# Side-chain swaps in a minibinder for a RICIN domain-containing protein

The target is a RICIN domain-containing protein from Phenylobacterium sp.

Target sequence: MPPDQRVRFISYLNPNLALGRDGAKTVIRNLNESGLVWIRRDRGPGAFSLLHETDNYGLFWSGKGDPLGLCPFNPDDREQYCTADLLGAGRWPWFALNNHDHSHVADVDHSGTTSGTNVIAWTWYSSAQPEDNQVWRMENV

Starting minibinder sequence: DREEDIEELVDSIEELFEEYGIDEEDREFVRERLYSYLSSLSDDPKENYSIIGNLKLELYAEFSDKYPNFDDVMEEIADRLEDFLEQ

The predicted pose of the binder on its target:
Amino acid sequence: MPPDQRVRFISYLNPNLALGRDGAKTVIRNLNESGLVWIRRDRGPGAFSLLHETDNYGLFWSGKGDPLGLCPFNPDDREQYCTADLLGAGRWPWFALNNHDHSHVADVDHSGTTSGTNVIAWTWYSSAQPEDNQVWRMENV
Amino acid sequence: DREEDIEELVDSIEELFEEYGIDEEDREFVRERLYSYLSSLSDDPKENYSIIGNLKLELYAEFSDKYPNFDDVMEEIADRLEDFLEQ
Repeated sequence: MPPDQRVRFISYLNPNLALGRDGAKTVIRNLNESGLVWIRRDRGPGAFSLLHETDNYGLFWSGKGDPLGLCPFNPDDREQYCTADLLGAGRWPWFALNNHDHSHVADVDHSGTTSGTNVIAWTWYSSAQPEDNQVWRMENV
Repeated sequence: DREEDIEELVDSIEELFEEYGIDEEDREFVRERLYSYLSSLSDDPKENYSIIGNLKLELYAEFSDKYPNFDDVMEEIADRLEDFLEQ
């Protein structure tokens, strides 16, 4: 089994912001704030789970239009699985963060650019023309 | 033969890693991970892009701090992986 990896997810829309949490929901936060580190845990070749470093709660896909949530980690809960979707040739290191069946994408609500803006589950249609607020890059911490 | 094509791709990527000065132990790790991911590919393009995406994320997270030139390696790996999916 591959080791867990400590990572951050940087927003393409505003690279000074990264995926974080506000209690039981995900938001974007400034890079100088705490709560930006996730533990990426392998869930097989096509999927991974994200555990928040502070309490090992798992990121879960709550439903279209709702902020992604945090709840006690359950390795068998497919709603806690993430996938990454390629955006086409030449777009590395940028990708879309998707749920287990690629039906949803992590979306910065209304393309907000301030700390505390919700990151929500939104419909994922295609990698061909992703919206800027649905694009992320991963970096080691 | 898919299995032969995978072996050729893995060998190609391992040669690339060697060219960029990646340690032998790390190259053995990468070989194992490549086989794991590539053996899971199917006829479903959507699933295959996710599998390759996750492989790229894993390799980047594992090696980007250890090897300063790893961004360049990843660009070349990404091109080869994407070409493999399109054949």

All structures and binding effects described here come from computation rather than measurement.

## Helices 2 and 3 of the binder

Q: With the starting design as the baseline, round 1 swaps A to R at position 61, in helix 3. What happens?

A: Predicted affinity is far lower, and the swap is dropped. The binder's A61 rests against target Q5 and makes a backbone hydrogen bond to N140. With arginine, no reliable complex emerges, suggesting that a long, charged side chain does not fit here.

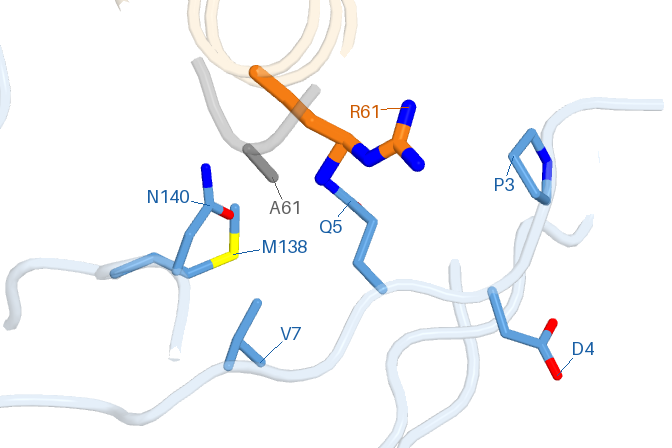
A to R at position 61 near target Q5, M138 and N140, with the old side chain gray, the new one orange and target residues blue. In every panel, a dashed line is a polar contact in that particular model; the discussion ignores those that don't recur across predictions.

Q: How does S to W at position 36, in helix 2, fare in round 2?

A: Predicted affinity is about the same, so the baseline stays. Serine only grazes target P45, whereas tryptophan lies against target M1 and P2. Binder Y49 picks up target D85 and L86, but binder Y37 and N54 lose contacts, so the changes may cancel.

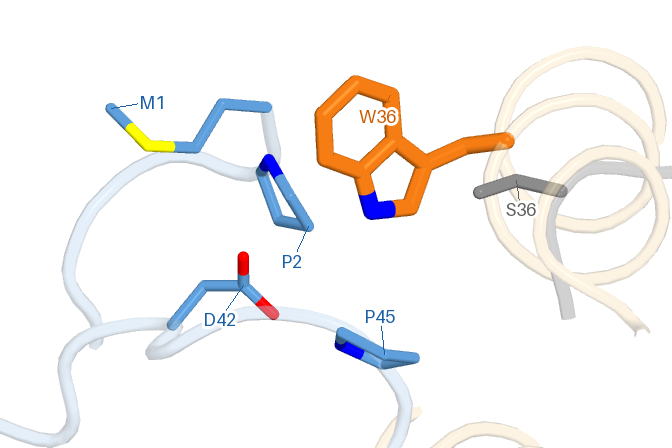
S to W at position 36, with target M1, P2 and P45.

Q: Round 3 pairs Y to F at position 37, in helix 2, with N to G at position 54, in helix 3. What is the result?

A: The pair brings a predicted loss and is discarded. Binder Y37 lies on target P45, while binder N54 hydrogen-bonds to target R40, G46 and A84. The variant's placement is uncertain. Glycine removes a polar side chain and tends to weaken helices, but neither swap is tested alone.

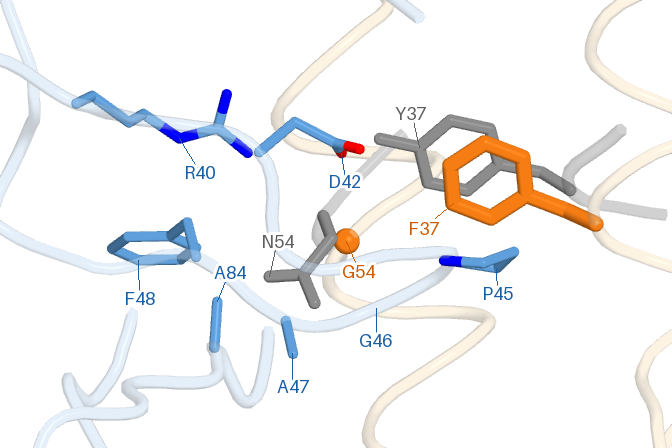
N to G at position 54 and Y to F at position 37, with target R40, P45, G46 and A84.

Q: What does L to Q at position 57, in helix 3, do in round 4?

A: It scores far below the baseline in the prediction and is dropped. The leucine sits in a hydrophobic pocket lined by target F48, A84, W92, F95 and M138. Glutamine yields no dependable binding arrangement, probably because burying its polar amide there is costly.

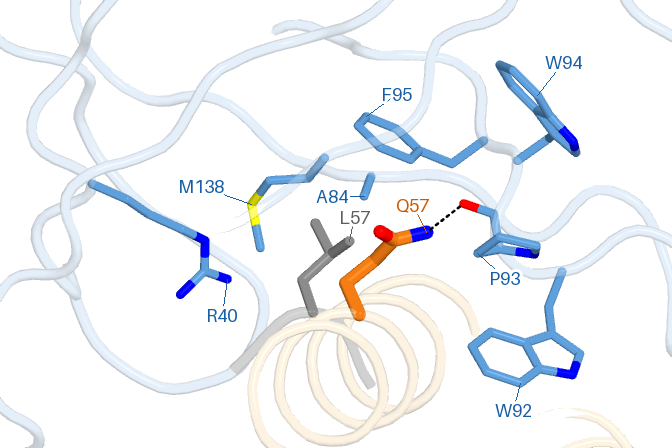
L to Q at position 57, with target A84, W92, F95 and M138.

Q: Round 5 swaps Y to N at position 37, in helix 2. How does it compare?

A: Predicted affinity is higher, and this becomes the baseline. Tyrosine leans on target P45, while asparagine only brushes P45 and G46. Binder I51 now meets target G46, and binder N54 gains a hydrogen bond to target R40 while giving up contacts with the G46 and A84 backbones and F48. Removing the ring may let the binder settle differently against this loop.

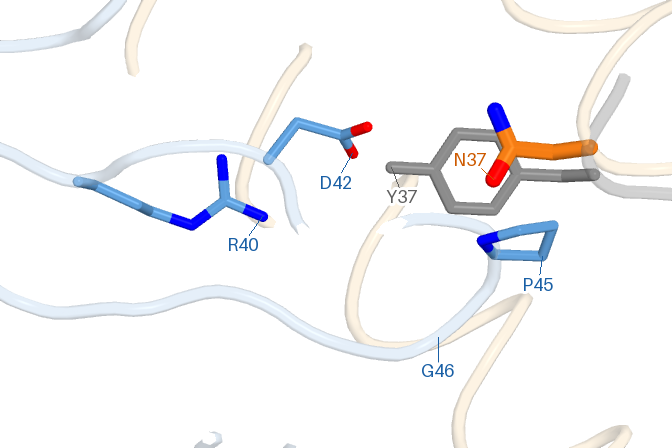
Y to N at position 37, with target R40, P45 and G46.

## Helix 3 and the flanking helices

Q: Round 6 combines G to H at position 53 with A to F at position 61, both in helix 3. What follows?

A: A large predicted loss follows, and neither is kept. Binder G53 lies just beside target A84 and L86, and binder A61 is against target Q5. With rings at both sites, the complex cannot be modelled reliably. Crowding is plausible, though either swap could cause it.

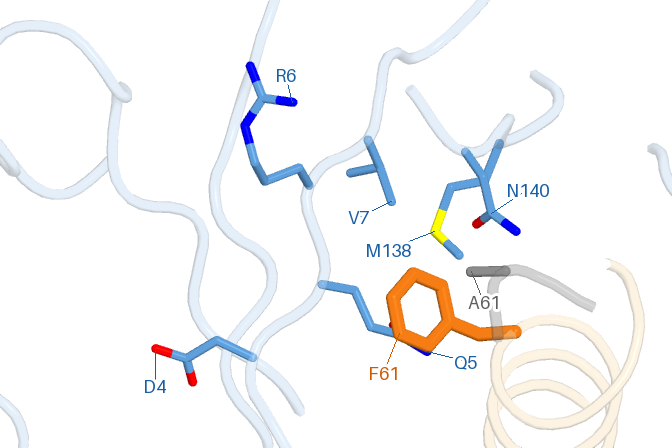
A to F at position 61, with target Q5, V7, M138 and N140.

Q: How does round 7, L to F at position 57 in helix 3, turn out?

A: Predicted affinity is far lower, and leucine stays. Phenylalanine is hydrophobic, like the pocket formed by target F48, W92, F95 and M138, yet it gives no trustworthy complex. Its flat ring may fit less well than a branched side chain.

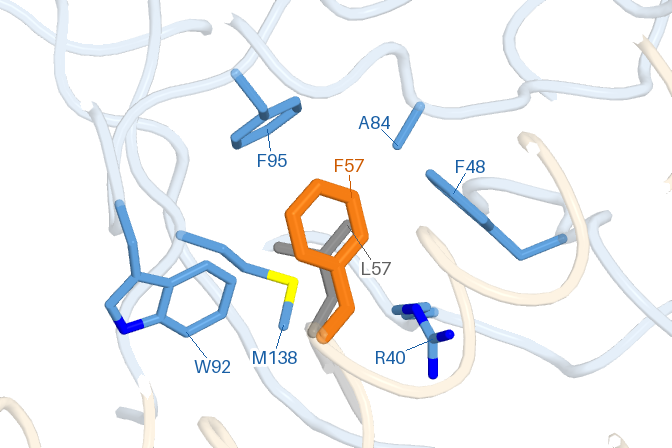
L to F at position 57, with target F48, W92, F95 and M138.

Q: Round 8 makes R to K at position 33, in helix 2, and M to F at position 74, in helix 4. What is the effect?

A: The prediction puts this below the baseline, so both are dropped. Binder R33 lies on target P2 and forms a salt bridge with D42, but lysine hardly reaches either. Both residues at binder position 74 contact target W92. Losing arginine's contacts may matter, though this round cannot separate the swaps.

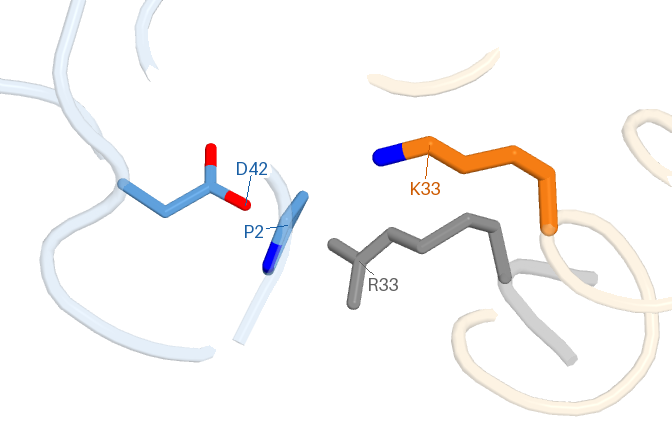
R to K at position 33, with target P2 and D42.

Q: What comes of I to P at position 52, in helix 3, in round 9?

A: The result is a predicted loss, and isoleucine remains. Both residues only skim target L86. Elsewhere, binder Y49 gains contacts while binder K46, I51 and D65 lose some. Proline cannot donate a backbone hydrogen bond, so it may distort the helix.

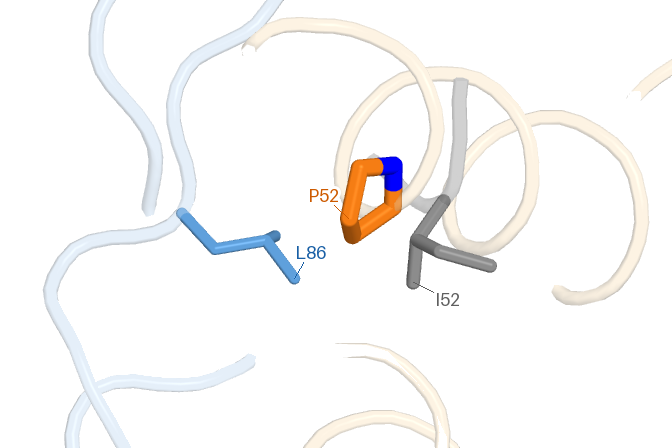
I to P at position 52, with target L86.

Q: Round 10 swaps S to A at position 50, in helix 3. How does it fare?

A: It brings a predicted gain and is carried forward. Serine hydrogen-bonds to the backbone of target G46, whereas alanine sits lightly against target G46, T83, A84 and H102. The contacts alone do not explain the gain. Alanine's preference for helices, and having no hydroxyl to bury, may contribute.

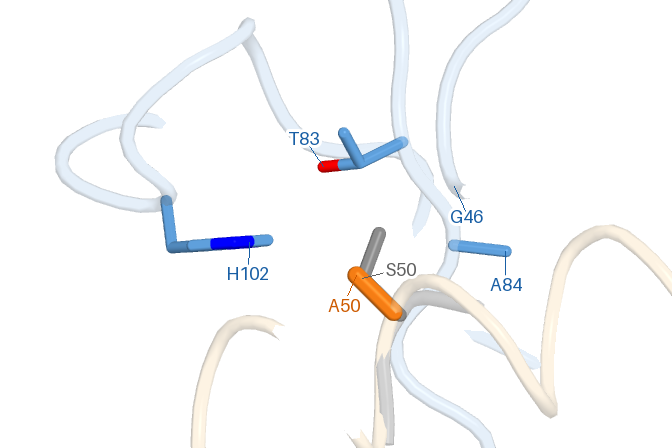
S to A at position 50, with target G46, T83, A84 and H102.

Q: Round 11 joins Y to F at position 49 with S to F at position 64, both in helix 3. What happens?

A: Predicted affinity is much lower, and the baseline holds. Binder F49 contacts target H102, where tyrosine only grazed A84. Binder F64 trades serine's hydrogen bond to target N140 for packing on P93. The whole binder shifts, and its L57 leaves target W92, which may outweigh the new contacts.

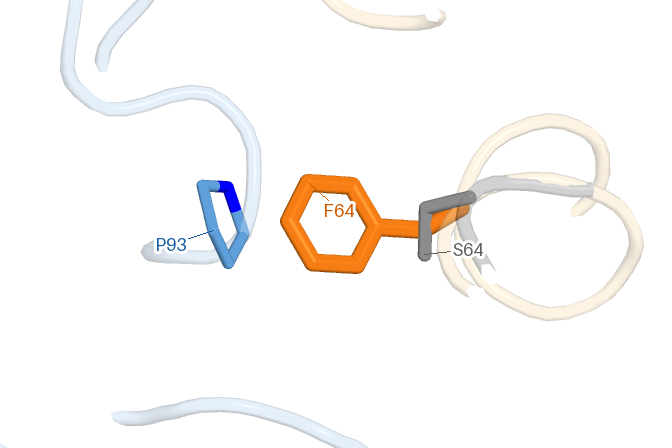
S to F at position 64 beside target P93, with the old binder laid onto the new pose.

## The hydrophobic pocket

Q: What does round 12 give with L to W at position 57, in helix 3?

A: It gives a large predicted loss and is discarded. Leucine nests among target F48, W92, F95 and M138, but the tryptophan variant has no convincing placement. The double ring is probably too big for this pocket.

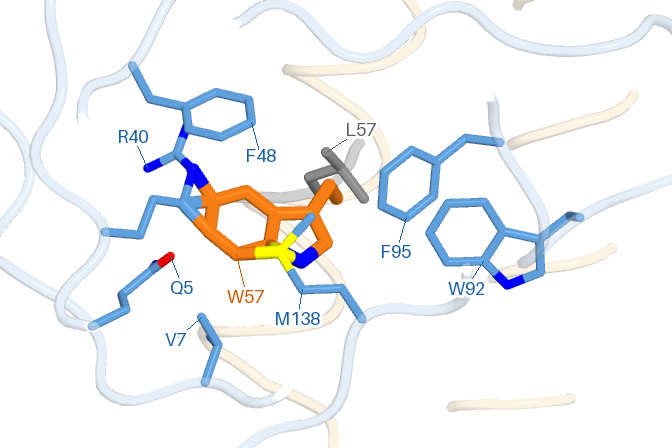
L to W at position 57, with target F48, W92, F95 and M138.

Q: And what does round 13 give with L to P at position 57?

A: This variant scores far below the baseline in the prediction and is dropped too. Again no reliable complex appears. Proline likely fills less of the pocket and disrupts the helix. Along with glutamine, phenylalanine and tryptophan, it points to a need for leucine's shape and hydrophobicity together.

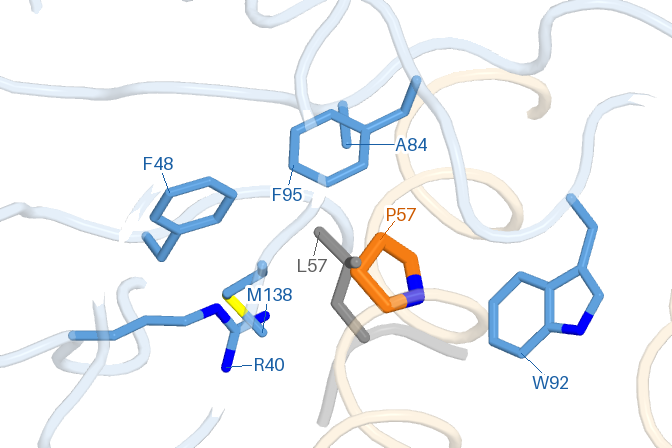
L to P at position 57, with target F48, W92, F95 and M138.

## The rim of the interface

Q: Round 14 makes K to R at position 46 and A to M at position 50, both in helix 3. What results?

A: Predicted affinity is far lower, so neither stays. Binder position 46 exchanges packing on target H102 for a salt bridge with D85, and binder M50 presses on H102, which alanine only brushed. Binder L57 loses target F48, and binder A61 loses target Q5. Methionine may prop the helix away, though it is not tested alone.

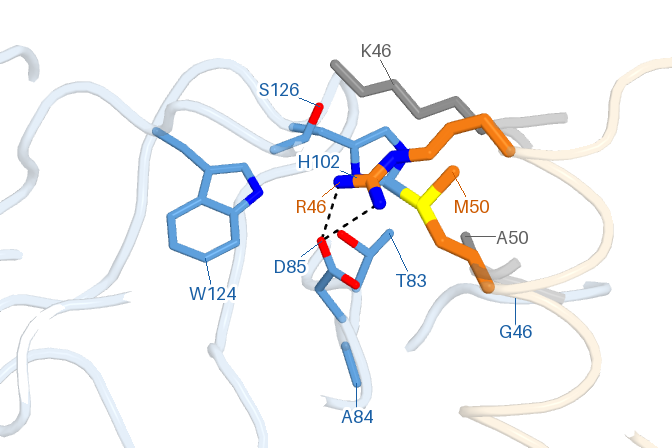
A to M at position 50 and K to R at position 46, with target T83, D85 and H102.

Q: Round 15 makes E to T at position 58 and A to G at position 61, both in helix 3. What results?

A: Predicted affinity is far higher, and both enter the baseline. Binder E58 puts a negative charge near target D42. Threonine removes it, keeps the contacts with target P2 and Q5, and hydrogen-bonds to R40. Binder G61 gives up packing on target Q5 but retains the backbone bond to N140. Binder N54 gains a bond to target D42, and binder F29 reaches target P2. Reduced repulsion and a closer fit could both help, so neither swap gets sole credit.

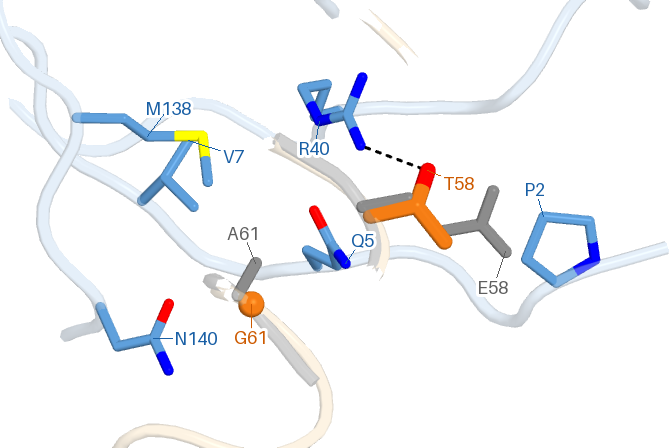
E to T at position 58 and A to G at position 61, with target P2, Q5, R40 and N140.

Q: How do R to K at position 33, in helix 2, and L to F at position 57, in helix 3, fare together in round 16?

A: They produce a large predicted loss and are dropped. Binder F57 occupies the pocket this time, also reaching target Q5, R40 and A84. However, binder K33 hardly meets target P2, binder F29 and T58 leave it, and binder D65 loses its bond to target N140. The ring may displace its neighbours, consistent with round 7, though lysine could contribute.

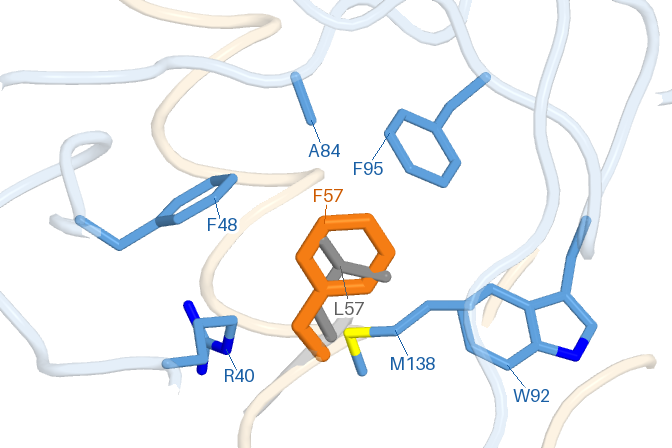
L to F at position 57, with target R40, F48, W92, F95 and M138.

## Around target W92 and D85

Q: Round 17 swaps M to F at position 74, in helix 4. What is the outcome?

A: Predicted affinity is essentially unchanged, and methionine stays. Either side chain lies against target W92, so this site seems to accept both. That hints that lysine drove the loss in round 8, although the baseline has since changed.

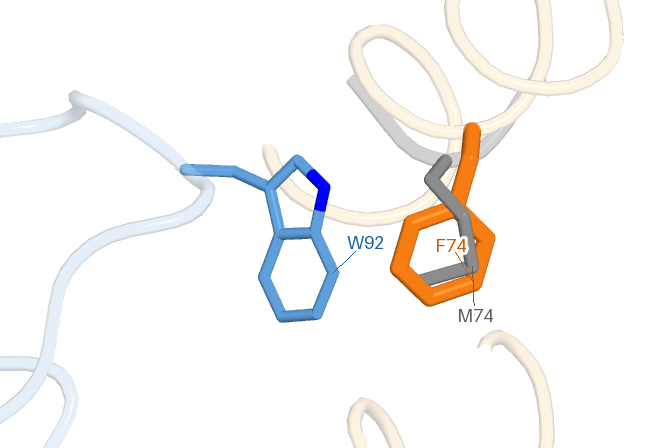
M to F at position 74, with target W92.

Q: Round 18 pairs Y to R at position 49, in helix 3, with A to S at position 78, in helix 4. How does it compare?

A: It scores above the baseline in the prediction, and both swaps are kept. Tyrosine only skims target A84, D85 and L86, whereas arginine forms a salt bridge with D85. Serine makes less contact with target W92 than alanine does. The charge pairing is the likelier source of the gain, but it is not isolated.

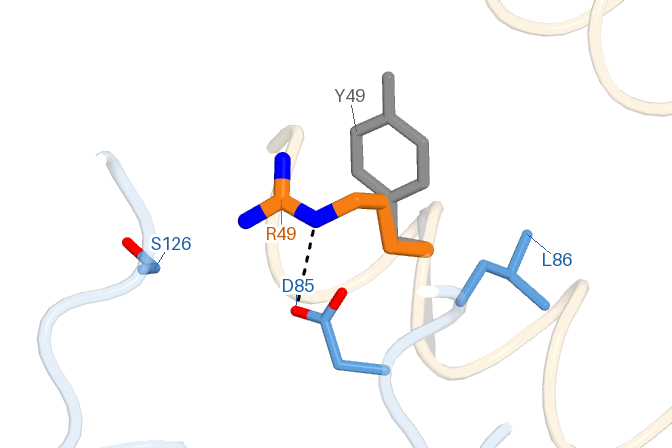
Y to R at position 49, with target D85, L86 and S126.

Q: What do S to E at position 36, in helix 2, and K to E at position 46, in helix 3, do in round 19?

A: Predicted affinity stays about level, and neither is adopted. Binder E36 grazes target P45, where serine has no steady contact. Binder E46 keeps lysine's packing on target H102 and adds a hydrogen bond to S126. These peripheral contacts may be too exposed to water to add much.

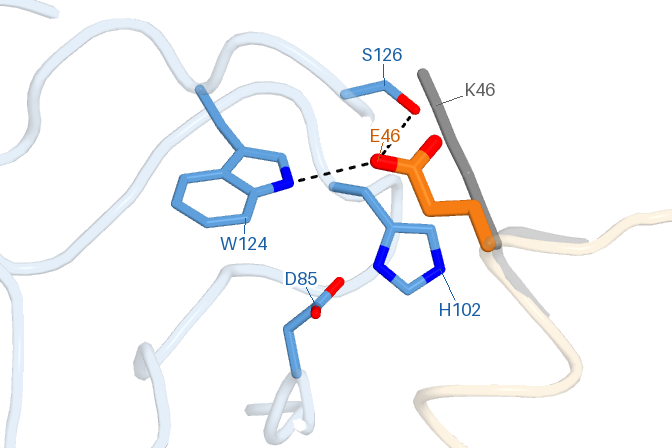
K to E at position 46, with target D85, H102 and S126.

## What the target wants

The best design is the round 18 baseline, with far higher predicted affinity than the start and a confidently modelled interface. It carries the swaps from rounds 5, 10, 15 and 18.

Final sequence: DREEDIEELVDSIEELFEEYGIDEEDREFVRERLYSNLSSLSDDPKENRAIIGNLKLTLYGEFSDKYPNFDDVMEEISDRLEDFLEQ

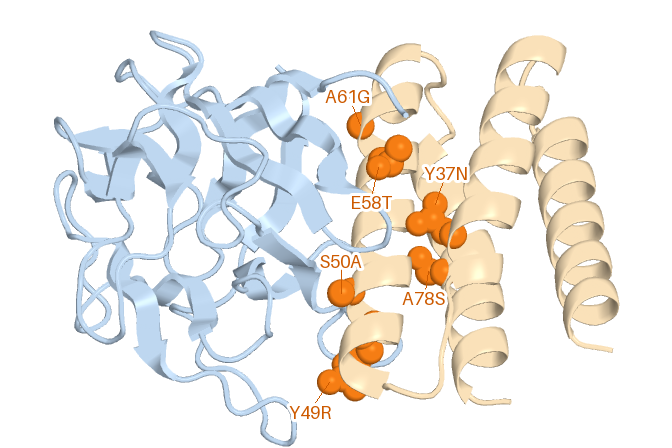
The whole final complex, with the target pale blue, the binder pale orange and side chains that differ from the start as orange spheres.

The predictions favor a binder whose helix 3 places L57 in the pocket of target F48, W92, F95 and M138. Binder K56, Y60 and M74 cover target W92, with phenylalanine also tolerated at 74. Small residues are favored where the helix runs close to the target: alanine at binder position 50, and glycine or alanine at 61. In helix 2, asparagine is preferred to tyrosine at 37.

Around this core, the favored design matches the target's polar groups, though these positions change only in paired swaps. Binder N54 bonds to target R40 and D42, uncharged T58 to target R40, and S64 and D65 to target N140, while binder R49 pairs with target D85.

The predictions argue against polar or aromatic replacements at binder position 57, proline within helix 3 and bulk at 61. With less certainty, they also disfavor bulk at 50, lysine at 33 and a negative charge at 58, beside target D42.